A protein surface rich in glycine and proline offers few side chains to grip, so a binder must work largely with exposed backbone and shallow nonpolar patches. This site on cysteine dioxygenase type I from Actinomycetes poses that problem: it consists mostly of loops, with scattered leucine, tyrosine and arginine side chains. The binder is a 78-residue minibinder. All structures and binding effects described here are computed predictions, not experimental measurements.

Target sequence: MTTAIQLDVHPELDQPLLRDLIFPERPLWTPRQLRDLTRTVASELTTSLLGVLDYTEPQRWWARLALTGGVELWLLSWLPGQGTPPHDHGGAAGSFTVLRGIVSEDYRYPGGPIRSNRLPVGHSVAFGGGRAHQVRNLDQAPAATVHAYSPPLLPTREYRGLEDVR

Starting binder sequence: MKKYPFKLTQKGKTITIKVKNIKNQKESQEVFPKLVEFAYEKGILPPDTDYQADLTDDGELILIFESKVKVKDSIKEV

The predicted pose of the binder on its target:
């Protein structure tokens, strides 16, 4: 058993502002706290994030920006045509904020309808553990997003389509 | 598979779910998603509703949210 506080920070982003935002002693983050985190990281660390950002094919590029015992923080890129399969989050709350470009999100809560968002730079989504979604770049320019989840590192379930989320 | 009893209470519109005897952060992270899932599946935590969460120093795991749904105080398991 360990009581040590976990704190891993990407070396290119290891700076006081980020360390002050990720509260390594907080074990569980709410959707609002996660949205505040992704929005602030995207807006206040833009230059550093763009310095880390890359794009790859055929698989999406990603980098972990931070990991604490309570939250994981990621930077993802989306070339046109890239996206996720439909998936849930294993019960984790989450948020993402668009750093560059435009992404599209289709989402569903069990028992509910499939809904869609088109999200340009600066827009955010935050959710509790019940949201399943698919995020894709359906536009012609590259995109990037900052993501946070709490609890961190929960396994997710993938679906063939959101119509299978019950 | 270990089951975790929890206390469900309501005061006004505020619903509180508490689990006692949580030993550490890892255990809280195993249990908390189950509490959220329970609340969601029972329809007492509506979609897109924010909630408060805490793990106290004395080992209480707490989920708090506002709901229009009335519940009776009870003890249940996840």

The starting binder meets the target through its first helix and a loop that includes binder residues P47 to Y51. Each mutant is made from, and compared with, the template, meaning the best design up to that point.

The Q29V mutant ranks worse than the starting template. Binder Q29, in the first helix, hydrogen bonds to the backbone of target P27 and G69 and rests against target P151. The mutant has no reliable modelled pose, but valine cannot form these side-chain bonds, which probably accounts for the decline.

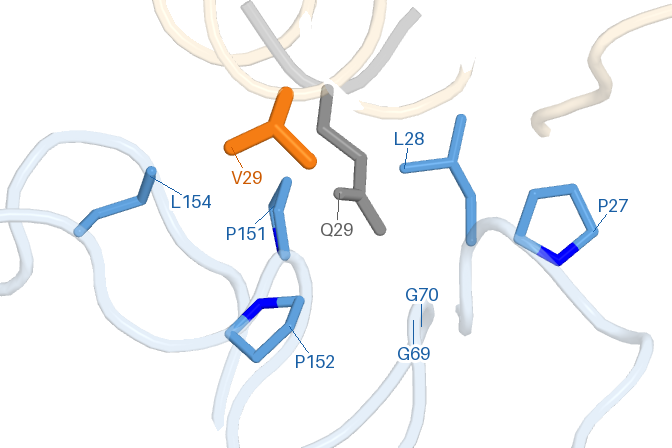
Q29V near target P27, G69 and P151, with the old side chain in gray, the new one in orange and target residues in blue. The close-ups each come from a single predicted structure, whose polar contacts are dashed; some don't hold up in repeat predictions, and the text doesn't count them.

Y40N also scores below the template. Farther along the same helix, binder Y40 lies against target Y109 and G130. With asparagine the binder's placement becomes uncertain, suggesting that a small amide cannot replace the broad aromatic face.

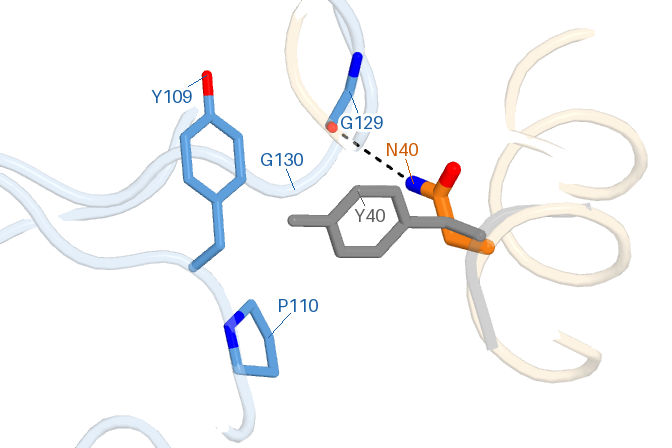
Y40N beside target Y109, P110, G129 and G130.

The Y51I change is predicted to be harmful. Binder Y51 extends from its loop to target P31 and G128. Isoleucine is hydrophobic but shorter and branched, so it may fail to span the two, although the mutant complex is too uncertain to show this.

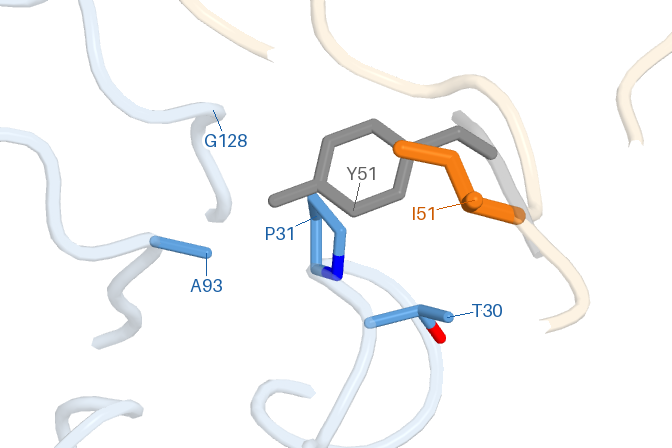
Y51I with target T30, P31, A93 and G128.

S28A ranks better and becomes the template. Neither serine nor alanine at this first-helix position makes steady contact with the target, and binder Q25 loses its packing against target G69. The contacts do not explain the gain, though alanine's greater helix propensity may stabilize the segment carrying binder Q29.

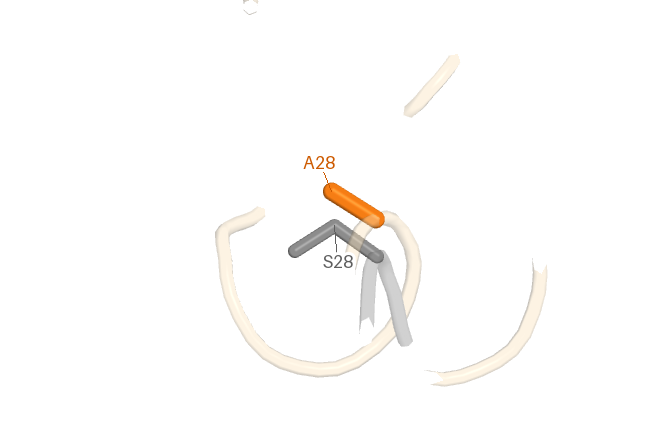
S28A in the binder, with no target residue close enough to be drawn.

With D50G, the binder is predicted to bind much more weakly. In the binder loop, D50 touches target P31 and R32, forming both a hydrogen bond to the arginine's backbone and a salt bridge with its side chain. No dependable pose emerges for the mutant. Glycine removes the side chain and may also loosen the loop that positions binder Y51.

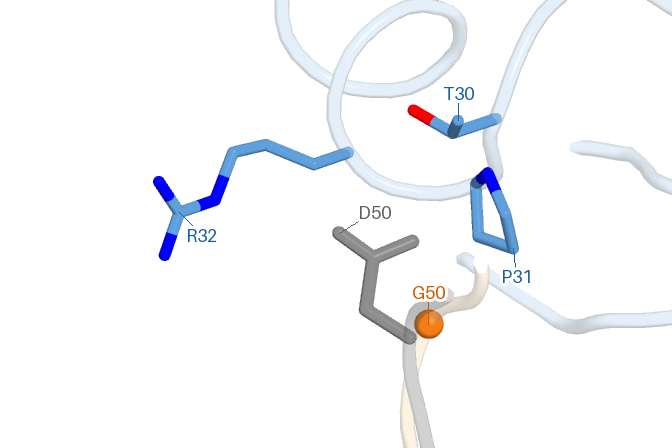
D50G next to target T30, P31 and R32.

Y51W scores far below the template, in which binder Y51 sits against target T30 and P31. The tryptophan mutant cannot be placed with confidence. Aromatic character alone appears insufficient here, perhaps because the larger ring system fits poorly.

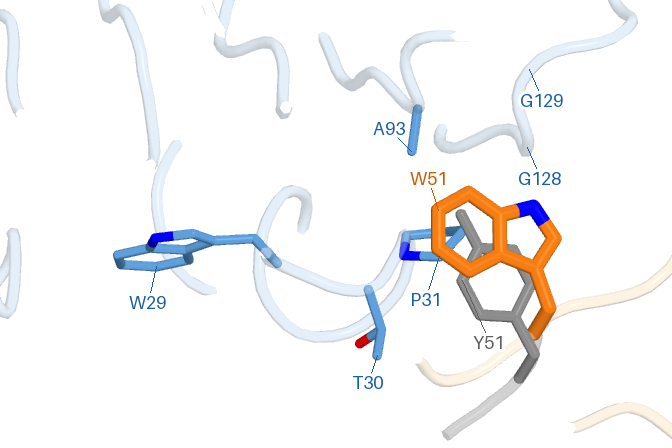
Y51W among target W29, T30, P31, A93, G128 and G129.

The Y51R mutant likewise ranks far worse. It exchanges the ring that meets target T30 and P31 for a flexible, charged side chain, and its binding mode is unresolved. Arginine has the reach but plausibly lacks the shape to cover the proline.

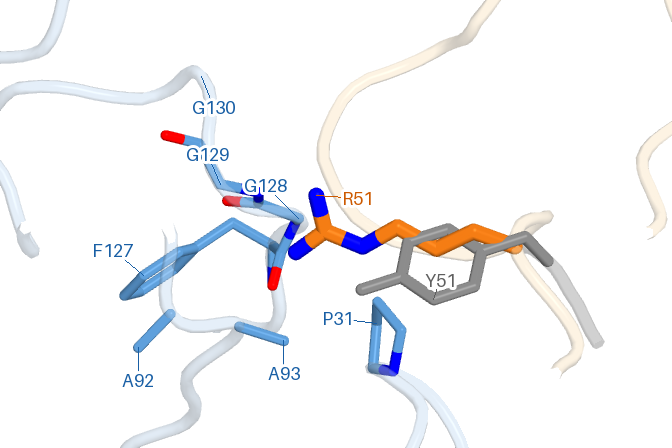
Y51R laid onto the template's pose, near target P31, A93 and F127 to G130.

D73N is predicted to be helpful and joins S28A in the template. This binder loop position has no steady target contact with either the acid or the neutral amide. Elsewhere, binder Y51 gains contact with target G128, but the contacts do not reveal how the change brings this about.

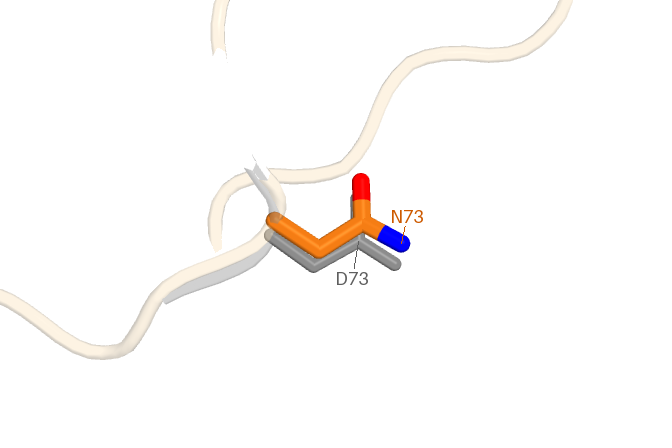
D73N in the binder, with no target residue within drawing range.

P47D ranks about level with the template and is not carried forward. Aspartate at this binder loop position lies against target Y109 just as proline does, so the contact does not seem to require the proline ring.

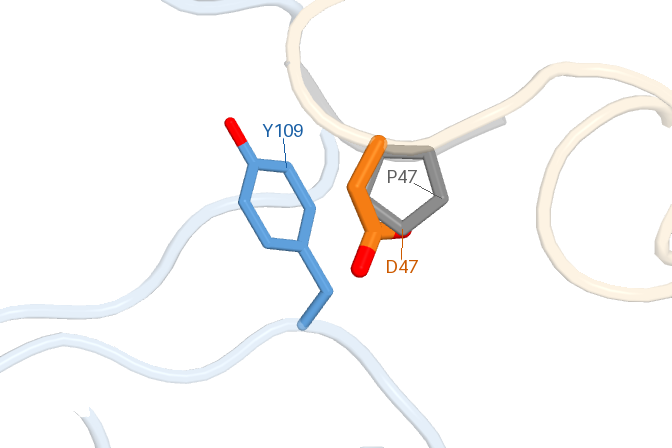
P47D alongside target Y109.

For Y51E, the prediction is much weaker binding. Binder Y51 now contacts target T30, P31 and G128, whereas the glutamate mutant adopts no convincing pose. A carboxylate is costly to remove from water, and this uncharged patch probably offers little in return.

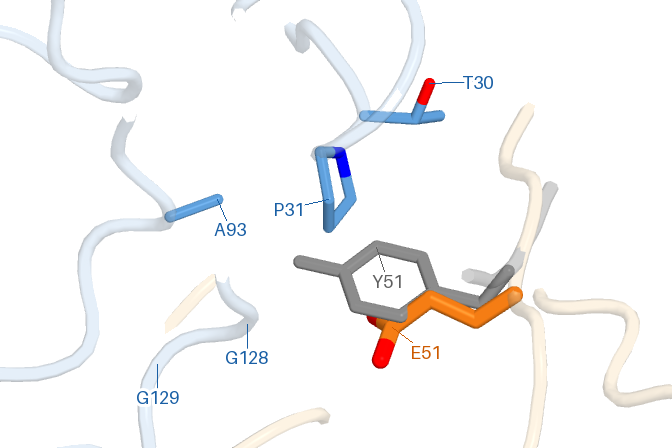
Y51E laid onto the template's pose, with target T30, P31, A93, G128 and G129.

Q52A scores far below the template. Binder Q52, in the third strand, only grazes target T30, and alanine is similarly marginal against target P31. Binder Q25 gains a hydrogen bond to the backbone of target G69, but binder D50 stops packing against target P31 and R32. The glutamine may therefore matter indirectly, by supporting the adjacent loop.

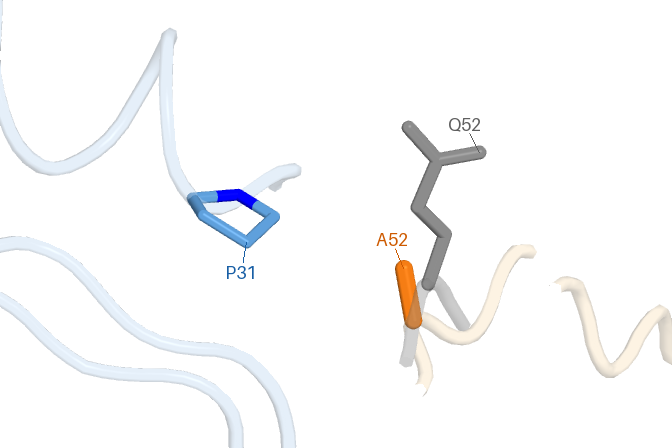
Q52A near target P31, with the old binder laid onto the new pose.

The F32Q change is predicted to be very harmful. Binder F32 projects from the first helix onto target L28, pairing two hydrophobic side chains. Glutamine leaves the complex poorly defined, consistent with a polar amide being a poor partner for leucine.

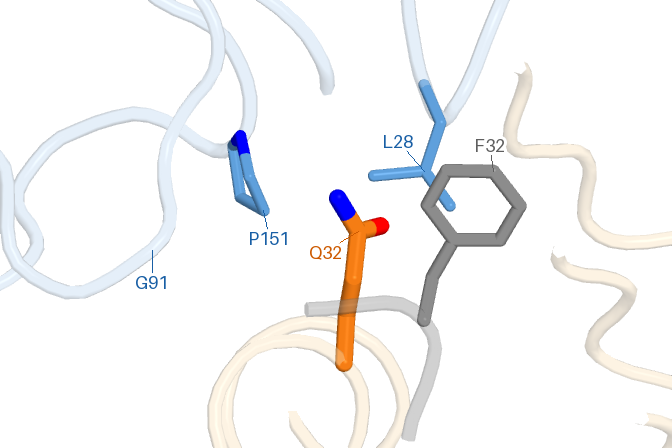
F32Q with target L28, G91 and P151.

F32V ranks far worse as well. Valine keeps the position facing target L28 nonpolar, yet it too yields no trustworthy pose. Together, the two mutants suggest that this contact needs phenylalanine's size and shape in addition to its hydrophobicity.

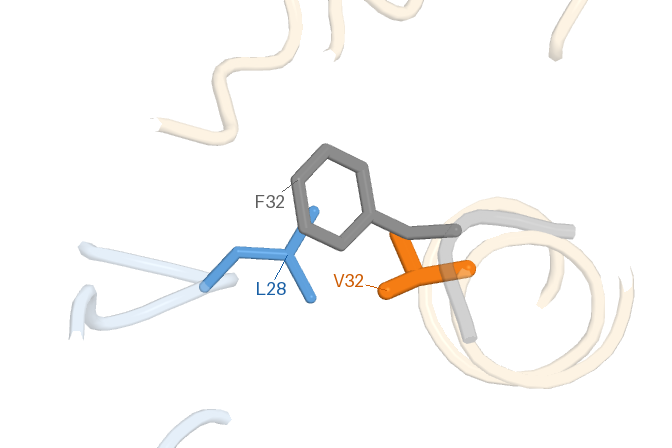
F32V opposite target L28.

The E37M mutant is predicted to bind much more tightly and becomes the template. Binder E37, in the first helix, has no steady target contact, whereas methionine reaches target G91 and G130. Glycines leave the backbone exposed, and a flexible nonpolar chain can probably settle there more readily than a carboxylate. The gain comes despite loss of the salt bridge between binder D50 and target R32, suggesting that this ion pair is dispensable.

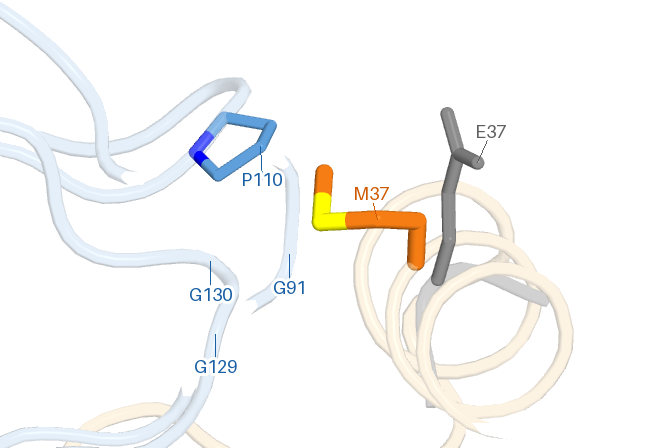
E37M near target G91, P110, G129 and G130.

Q29F scores far below this template. Phenylalanine spreads across target P27, L28, G69, P151 and P152, and binder Q25 gains a hydrogen bond to the backbone of target G69. However, the bonds from binder Q29 to the backbone of target P27 and G69 disappear. As with valine, nonpolar surface seems unable to substitute for the glutamine amide.

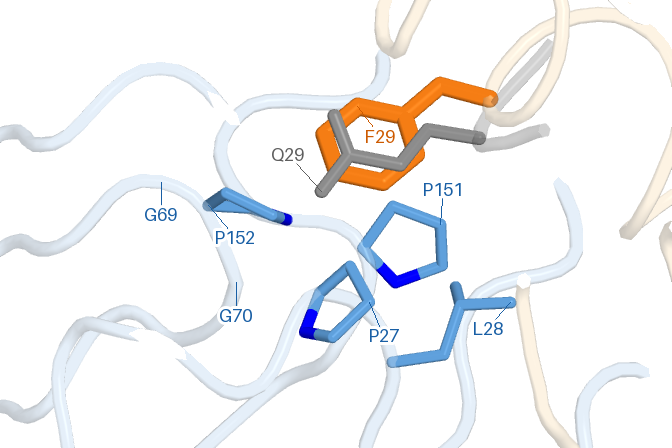
Q29F among target P27, L28, G69, P151 and P152.

Y51E, made on the template containing M37, again ranks far worse. This time a pose is modelled, in which glutamate keeps contact with target G128 and hydrogen bonds to the backbone of target G129 but loses target P31. Binder Q29, V36 and M37 gain contacts with target L28, G129 and G90, respectively. Meanwhile, binder M37 loses target G130, and binder Y40 loses target G128 and G129. The new interactions apparently cannot offset the missing ring and the disturbed packing on the glycine loop.

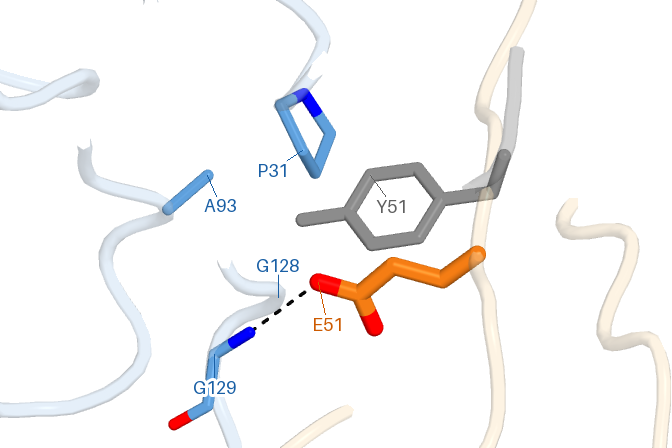
Y51E beside target P31, A93, G128 and G129.

The best design overall is S28A+E37M+D73N, which ranks far better than the starting binder and has a confidently predicted interface.

Final binder sequence: MKKYPFKLTQKGKTITIKVKNIKNQKEAQEVFPKLVMFAYEKGILPPDTDYQADLTDDGELILIFESKVKVKNSIKEV

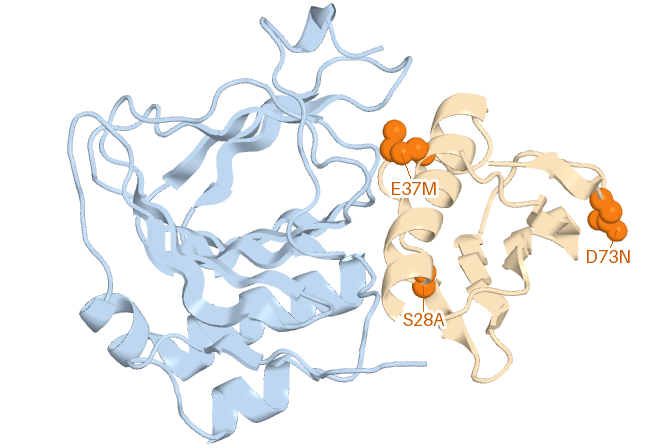
The whole final complex, with the target in pale blue, the binder in pale orange and the side chains changed by S28A+E37M+D73N as orange spheres.

The predictions favor a binder that covers this target's glycine and proline loops with well-fitted, uncharged side chains and hydrogen bonds to their exposed backbone. On the binder's first helix, this means the Q29 amide for the backbone of target P27 and G69, the F32 ring for target L28, a flexible nonpolar M37 for target G91 and G130, and the Y40 ring for target Y109 and G128 to G130. In the binder loop, D50 is favored against target P31 and R32, and Y51 outranks every replacement tried against target P31 and G128. Binder P33 packs against target G91, P151 and L154, and binder D48 bonds to target Y109 and R131, but neither is varied, so their preferences are unknown.

Outside the main contacts, the predictions favor binder A28, Q52 and N73, and tolerate aspartate at position 47. They disfavor replacing the interface rings with smaller or charged side chains, enlarging binder Y51 to tryptophan, placing glycine at binder position 50, and trading the hydrogen bonds of binder Q29 for hydrophobic contact.